Editing a minibinder against ribosomal protein bS6

The target is small ribosomal subunit protein bS6.

Target sequence: MRKYEVMYIIRPDVEQEAVQAAVEKFQGIISNGGEITKHDVQGKKRLAYEIKKFRDGVYVLVNFTAEPAVVTELERIMKISDEVIRYLITNDVA

Starting minibinder sequence: SDEELNRLVRAILNEVFLIRVALELNGLDSEEIEDEVADEYAEEVRKLMEKKGIDRDIFKDRMEKMFDNARVSDEKDKAFIKKFVEKLFSQ

Backbone model:
């Protein structure tokens, strides 16, 4: 088990019901062999570096513990999910 | 602490990632602008490291390891983060 964090971004034109369905889908993938420790959904994200336009979209930050195989499956599904435009997955290191 | 260092490094990598996404979505993703923005944010992070008294070698090792293990959806995002990390520790 390793500590992971994923930031993924859902397209701004996705309806709220579909956003919720996507969030639940990825929660299910992580929970199938892993454990979510924090889950935060934000409709808009302010950057520390100022760009004059805000970026619309749903920003989801999930902290979890899992085996690498769970993360490989999460990444596979995110890559084929039309609602996800970008993701970044990191893990704690020593 | 180790957890605090991991949290800080993750936050910085997330911010660089989000900066790249923002540049692309606003049509500001030319190589010239990307270089300038990476330089500017690297300077902000260097100031933060100095303010917090963080050992440069420890910070570099942690960030490079975390980035090497990271899974990034887009190759251009990955390239931008790599450029940022290189700039951060080259000065």
């Amino acid at each position: 088990m390793r500590k992971y964090e994923v930031m993924y971004i859902i397209r701004p034109d996705v309806e709220q019901e579909a956003v919720q369905a996507a969030v639940e889908k990825f929660q299910g993938i992580i929970s199938n062999g892993g454990e979510i420790t924090k889950h935060d959904v934000q409709g808009k994200k302010r950057l520390a570096y100022e760009i004059k336009k805000f970026r619309d979209g749903v920003y989801v930050l999930v902290n979890f513990t899992a085996e690498p195989a769970v993360v490989t499956e999460l990444e596979r599904i995110m890559k084929i999910s039309d609602e996800v435009i970008r993701y970044l997955i990191t893990n704690d290191v020593a | 602490s180790d957890e605090e260092l991991n949290r800080l490094v993750r936050a910085i990598l997330n911010e660089v990632f989000l900066i790249r996404v923002a540049l692309e979505l606003n049509g500001l993703d030319s190589e010239e602008i990307e270089d300038e923005v990476a330089d500017e944010y690297a300077e902000e992070v260097r100031k933060l490291m100095e303010k917090k008294g963080i050992d440069r070698d420890i910070f570099k090792d942690r960030m490079e390891k975390m980035f090497d293990n990271a899974r990034v959806s887009d190759e251009k995002d990955k390239a931008f983060i790599k450029k940022f990390v290189e700039k951060l520790f080259s000065q």

None of these binders has been made or assayed; every structure and every effect on binding is a prediction.

The first variant, Asp61Glu in helix 3 of the binder, leaves predicted binding about the same. Asp61 only grazes target Ala94, and the longer glutamate finds no lasting partner. Binder Arg62 picks up a hydrogen bond to the backbone of target Val93, with no evident benefit. The starting design remains the current lead.

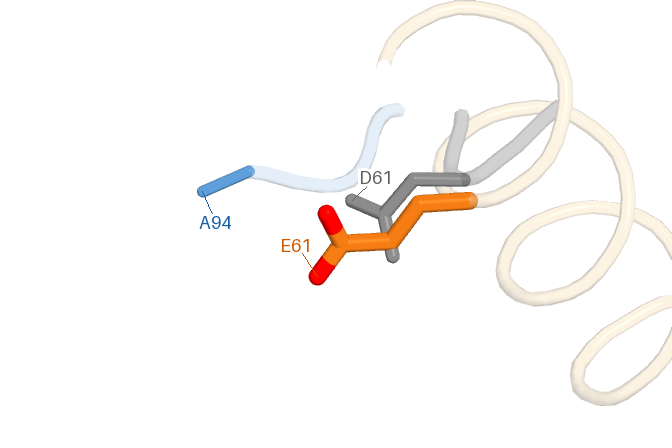
Asp61Glu near target Ala94, with the old side chain in gray, the new one in orange and target residues in blue. In every panel, a dashed line is a polar contact in that particular model; the text counts only contacts that most of the models share.

Asp2Leu, at the start of helix 1, is predicted to be tolerated but brings no gain. Both side chains merely brush the target's C-terminal tail. Binder Arg62, Lys65 and Met66 rearrange their contacts with target Val93 and Ala94, and the gains and losses may cancel. The edit is not kept.

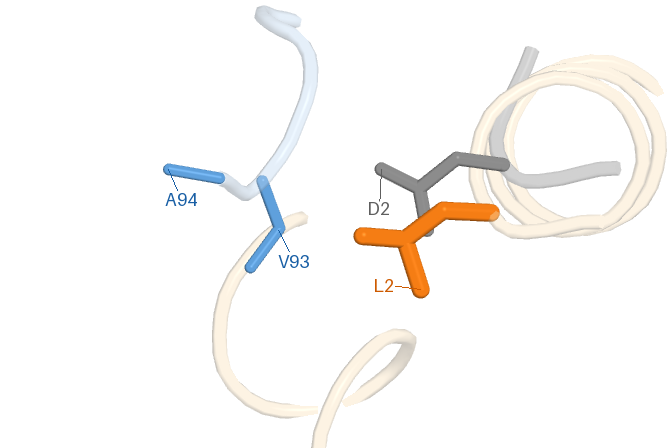
Asp2Leu beside target Val93 and Ala94.

With Leu8Ile in helix 1, predicted binding is stronger. Neither side chain stays in touch with the target, so the contacts do not explain the result. An effect on the binder's own packing is one possibility. This variant becomes the current lead.

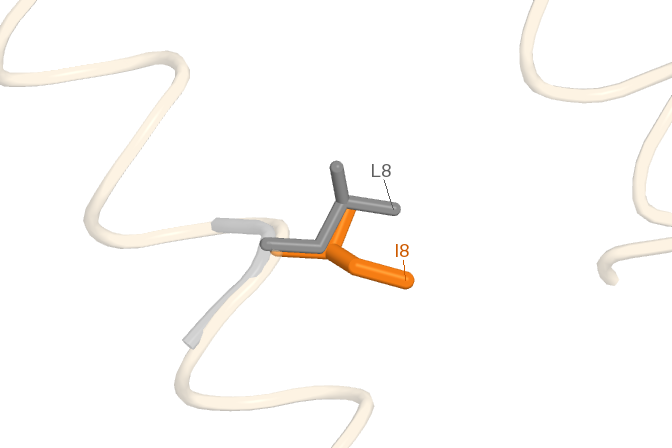
Leu8Ile, with no target residue near enough to draw.

Asn26Leu, toward the end of helix 1, makes the modelled interaction weaker. The asparagine hydrogen-bonds to the backbone of target Lys53, whereas leucine rests against target Phe54. A small polar side chain seems to suit this target loop, with its available backbone groups, better than a hydrophobic one. Asn26 stays.

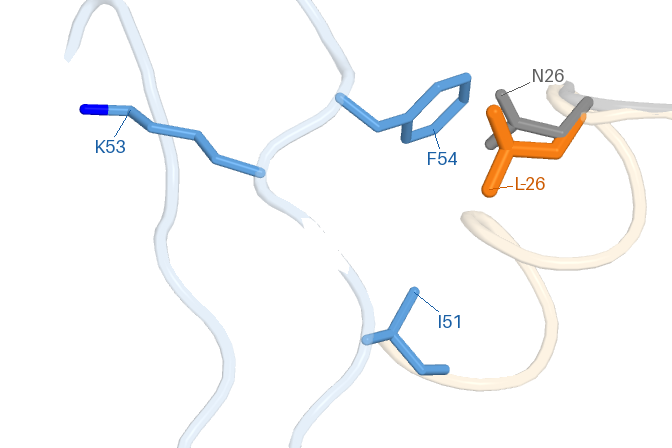
Asn26Leu with target Ile51, Lys53 and Phe54.

Arg10Asn/Ser73Ile comes out level with the current lead. In helix 1, Arg10's salt bridges to target Glu5 and Asp92 give way to hydrogen bonds from Asn10 to target Thr90 and Asp92, while binder Arg7 pairs with Asp92. In the loop before helix 4, Ile73 reaches target Lys79 but loses the serine's hydrogen bonds to the backbone of target Tyr87. The edits could be individually neutral or could offset each other, and neither is carried forward.

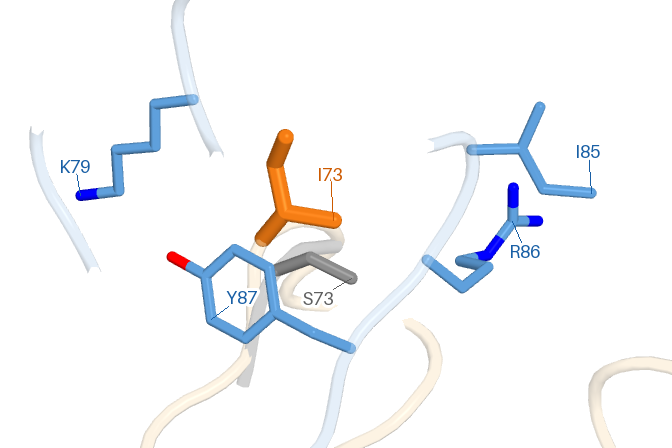
Ser73Ile with target Lys79, Ile85, Arg86 and Tyr87.

Tyr41Phe in helix 2 makes little difference to predicted binding. The ring shifts from skimming target Tyr49 to skimming target Ala48, and binder Glu15 loses its hydrogen bond to the Tyr49 backbone. The hydroxyl appears to contribute little here. The current lead is unchanged.

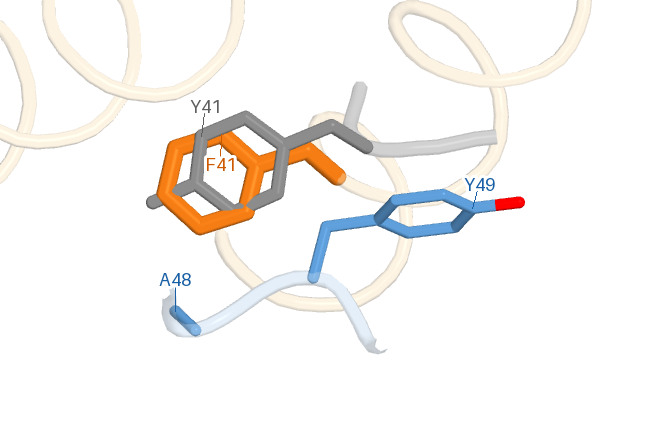
Tyr41Phe near target Ala48 and Tyr49.

Glu15Met in helix 1 is predicted to be tolerated. The glutamate lies against target Leu47 and Ala48 and hydrogen-bonds to the backbone of target Ala48 and Tyr49; methionine keeps none of this. Binder Leu18, Ile19 and Leu23 also lose contacts along that stretch, which suggests that this edge of the interface bears little load. The edit is set aside.

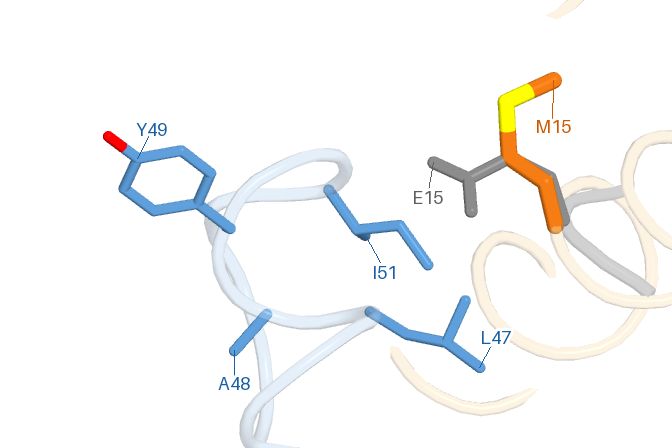
Glu15Met with target Leu47, Ala48, Tyr49 and Ile51.

For Asp2Glu/Ile19Ala, both in helix 1, the modelled interaction is about as strong as before. Binder position 2 has no lasting target contact with either acid. Alanine gives up Ile19's contact with target Tyr49, and binder Glu15 lets go of target Ala48 and Tyr49. That target loop again looks forgiving, and neither edit is kept.

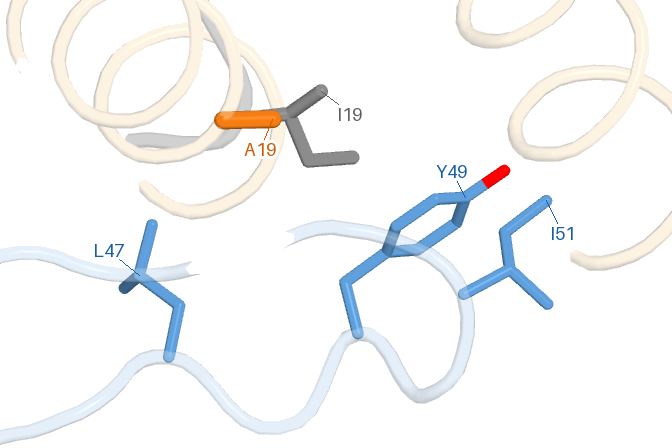
Ile19Ala with target Leu47, Tyr49 and Ile51.

Glu24Arg in helix 1 is predicted to be damaging. Glu24 forms a salt bridge with target Arg86, and the edit puts a positive charge beside that arginine instead. Binder Arg20 is no longer close to Arg86, but relief of that repulsion apparently does not make up for the reversal. Glu24 is retained.

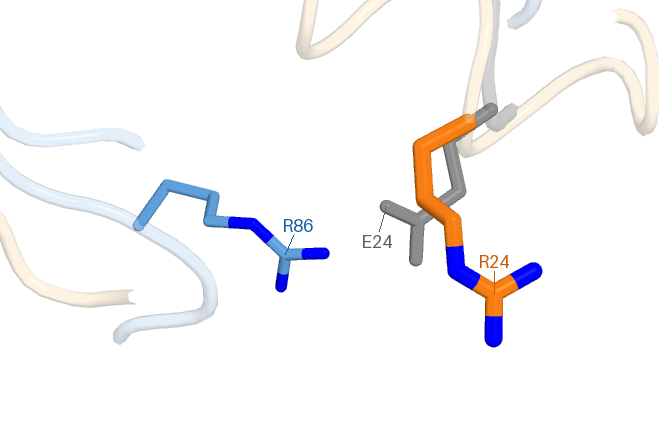
Glu24Arg beside target Arg86.

Leu18Tyr, in the middle of helix 1, is on a par with the current lead by the score. Tyrosine keeps the leucine's contacts with target Lys45, Leu47 and Tyr59 and adds a hydrogen bond to the Lys45 backbone, but leaves target Met7. Binder Ile19 and Leu23 also lose contacts, while binder Leu25 gains target Ile85. It looks like an even trade and is not adopted.

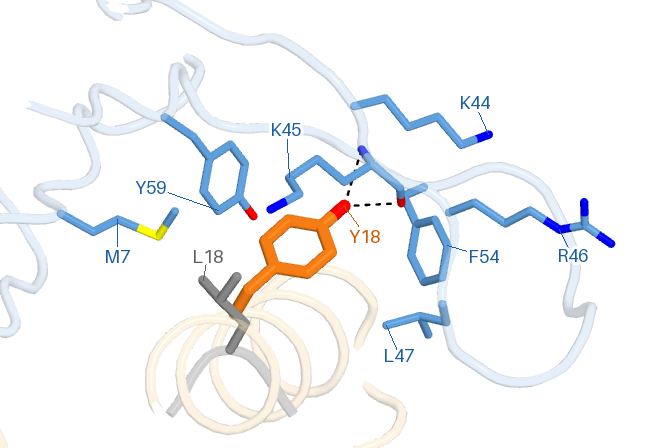
Leu18Tyr with target Met7, Lys45, Leu47, Tyr59 and their neighbours.

With Ala70Met/Arg71Asn, in the loop after helix 3, predicted binding is much weaker. Ala70 sits lightly over the target strand from Leu88 to Thr90, and methionine presses against both of those residues. Asn71 keeps the main-chain hydrogen bond to target Ile89, but replaces the arginine's salt bridge to target Glu75 with a hydrogen bond and no longer reaches target Val71 or Thr72. Added bulk, lost charge and reach, or both could be responsible. The pair is dropped.

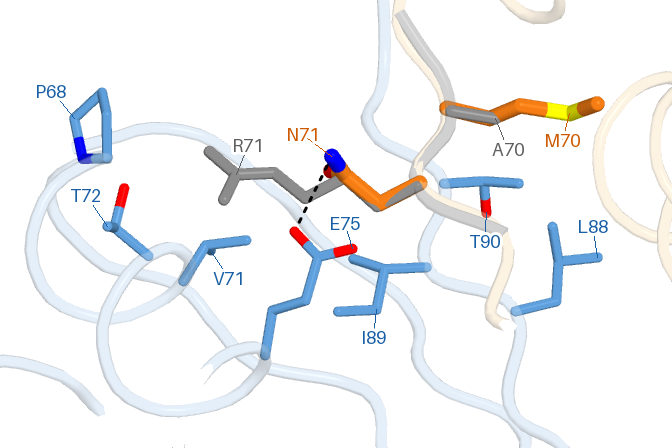
Ala70Met/Arg71Asn with target Val71, Thr72, Glu75, Leu88, Ile89 and Thr90.

Arg62Met/Asp77Arg is far inferior by the score. In helix 3, Met62 still touches target Val93 but loses target Ala94, as does binder Lys65. In helix 4, Asp77's salt bridge to target Arg86 is replaced by an arginine lying against it. The resemblance to Glu24Arg makes charge repulsion a likely contributor, although the two edits are not separated. The current lead stands.

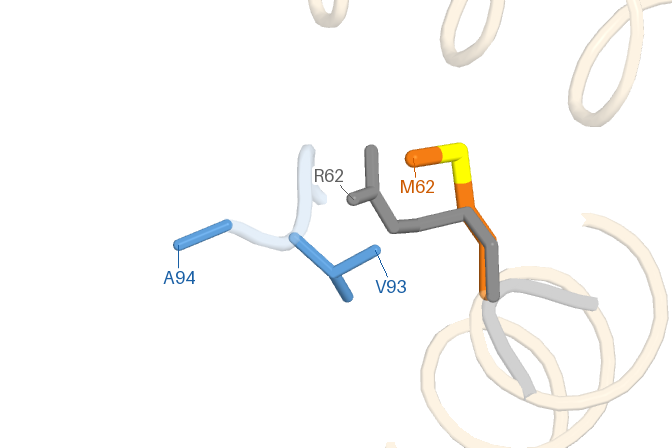
Arg62Met beside target Val93 and Ala94.

Arg71Gln, alone in the binder loop, weakens the modelled interaction. Glutamine preserves the main-chain bond to target Ile89 and still lies against target Glu75. It loses the salt bridge to that glutamate, the hydrogen bond to target Thr72 and the contact with target Val71. The side chain's hold on this target helix therefore seems to matter beyond the backbone pairing, and Arg71 stays.

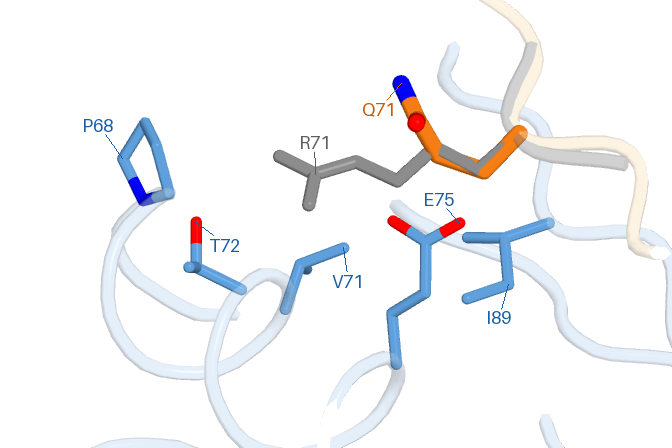
Arg71Gln with target Pro68, Val71, Thr72, Glu75 and Ile89.

Asn14Ile/Ala22Asn, both in helix 1, is predicted to be advantageous. Asn14 only skims the target's sheet, whereas isoleucine settles against target Glu5 and Met7. Asn22 keeps the alanine's contact with target Phe54 and adds a hydrogen bond to the backbone of target Arg55, a residue that binder Asn26 now also touches. Closer nonpolar packing and the new polar bond are both plausible causes, and neither can be credited alone. The variant becomes the current lead, with Leu8Ile still in place.

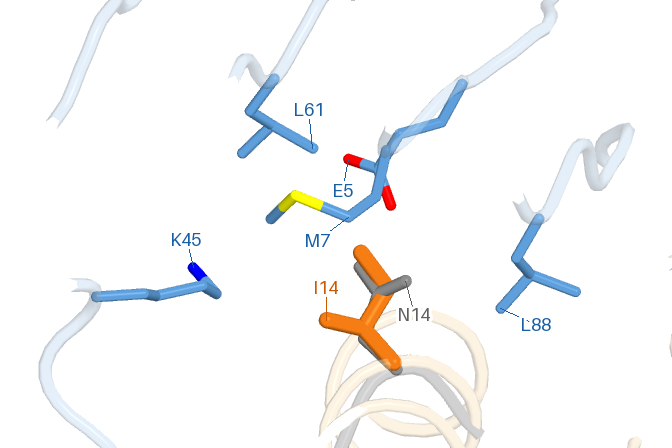
Asn14Ile with target Glu5, Met7, Lys45, Leu61 and Leu88.

Ile19Phe/Arg71His leaves predicted binding essentially unchanged. In helix 1, Phe19 meets target Leu47 in place of target Tyr49 and Ile51. In the binder loop, histidine lacks the arginine's salt bridge, but it hydrogen-bonds to target Glu75, stays against target Val71 and keeps the backbone pairing with target Ile89. It may preserve more of the arginine's role than glutamine does, though Phe19 could also be compensating. Neither edit is taken up.

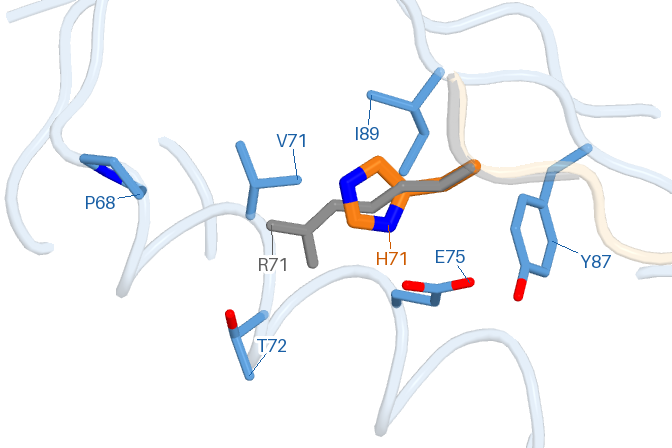
Arg71His with target Pro68, Val71, Thr72, Glu75, Tyr87 and Ile89.

Arg7Glu in helix 1 is neutral by the score. In this background, neither side chain holds a contact with the target, which may be why the charge reversal passes unnoticed. Elsewhere, binder Leu18 gains target Phe54 and binder Glu40 stops leaning on target Tyr49. Arg7 is retained.

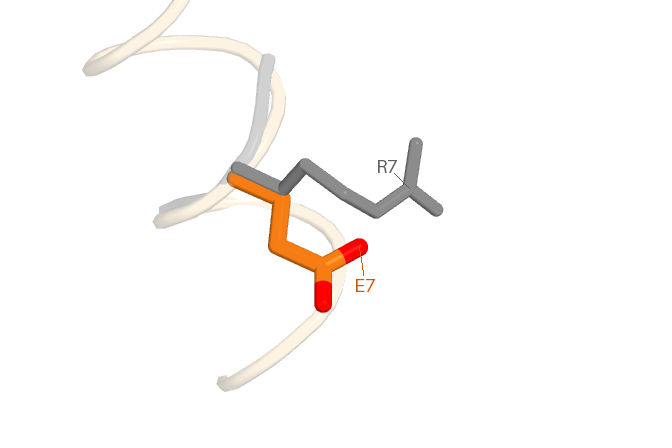
Arg7Glu, with no target residue within drawing range.

With Asn26Tyr/Met66Lys, the modelled interaction gets much weaker. Tyr26 in helix 1 keeps a hydrogen bond to the backbone of target Lys53, but lies against target Lys52 and Phe54 instead of Arg55. Lys66 in helix 3 still touches target Thr90 and adds a salt bridge to target Asp92 and hydrogen bonds to the backbone of target Asn91 and Val93. Meanwhile binder Asn6, Leu25 and Arg62 give up contacts. The bulky ring or the cost of shielding a lysine from water may outweigh the new bonds, but the contacts do not settle it. Both edits are discarded.

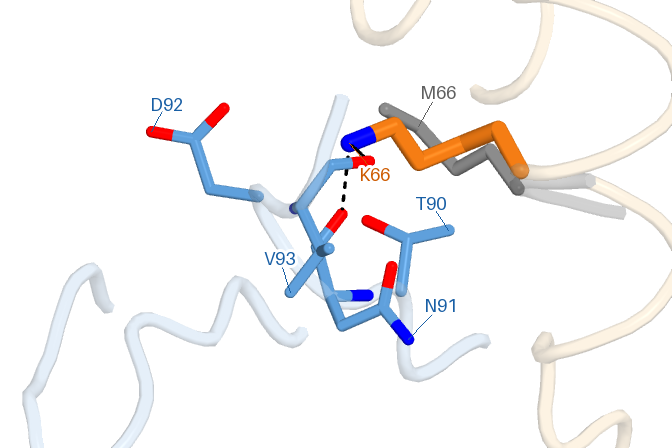
Met66Lys with target Thr90, Asn91, Asp92 and Val93.

Ala70Lys in the binder loop is predicted to be severely damaging. Lysine leans on target Leu88, where alanine made only a light approach, and contacts shift as far away as binder Ile19 and Asn26. Together with the earlier variant containing Ala70Met, this suggests that a long side chain fits poorly where the loop runs alongside the target strand. Ala70 stays.

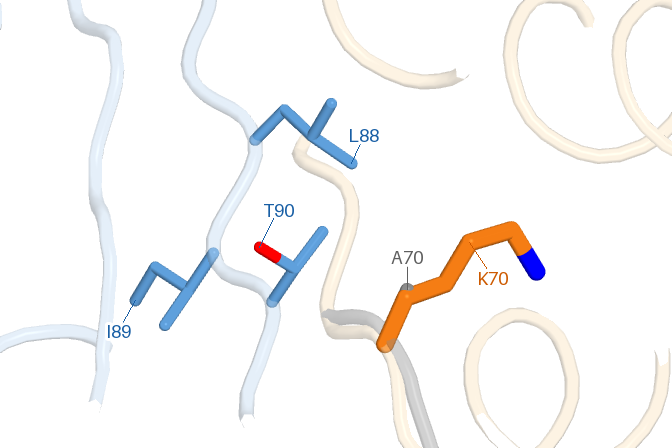
Ala70Lys with target Leu88, Ile89 and Thr90.

Arg10Ala in helix 1 is superior by the score. It removes salt bridges to target Glu5 and Asp92, leaving an alanine that just grazes target Glu5 and Thr90. Binder Arg7 takes over the pairing with Asp92, binder Leu18 moves from target Leu47 to Phe54, and binder Glu15 loosens its hold on the nearby target loop. The arginine may have cost more to accommodate than its salt bridges returned. The Arg7 pairing also appears in the neutral Arg10Asn/Ser73Ile variant, so it does not guarantee a gain. The edit is kept.

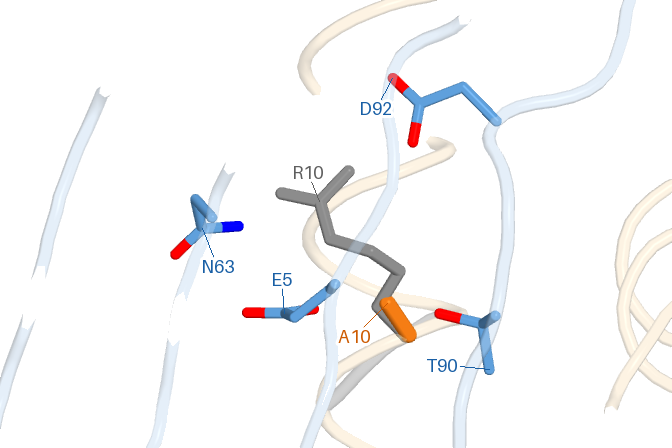
Arg10Ala with target Glu5, Asn63, Thr90 and Asp92.

The best design overall is Leu8Ile/Arg10Ala/Asn14Ile/Ala22Asn. Its predicted binding is much stronger than that of the starting design, and its interface is modelled with confidence.

Final sequence: SDEELNRIVAAILIEVFLIRVNLELNGLDSEEIEDEVADEYAEEVRKLMEKKGIDRDIFKDRMEKMFDNARVSDEKDKAFIKKFVEKLFSQ

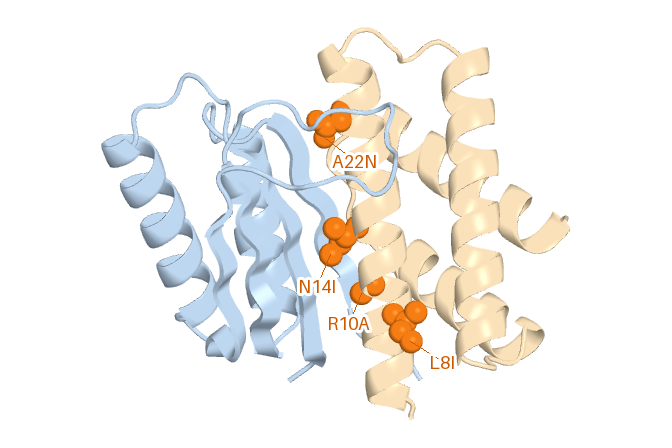
The whole final complex, with the target in pale blue, the binder in pale orange and the side chains that differ from the start as orange spheres.

The predictions favor a binder that lays a nonpolar helix face on the target's sheet. Binder Ile14, Phe17, Leu18 and Val21 together cover target Met7, Ile9, Tyr59 and Leu88, although Phe17 and Val21 were never varied. Along the same helix, they favor isoleucine at position 8, a small alanine at 10 and asparagine at 26. Asn22, which bonds to the backbone of target Arg55, is favored jointly with Ile14.

Around target Arg86, the preferred side chains are acidic, supplied by binder Glu24, Asp74 and Asp77. The binder loop pairs its backbone with target Ile89 and Tyr87 through positions 71 and 73. It does best in the models with a small residue at 70 and a side chain at 71 that engages both target Val71 and Glu75, meaning arginine or possibly histidine. Binder positions 2, 15, 19, 41 and 61 accept the substitutions tried, and position 18 accepts tyrosine.

The predictions argue against added positive charge near target Arg86, long side chains at binder position 70, glutamine at 71, leucine at 26 and the Asn26Tyr/Met66Lys pair. They also caution against choosing a side chain simply because it adds a salt bridge or hydrogen bond.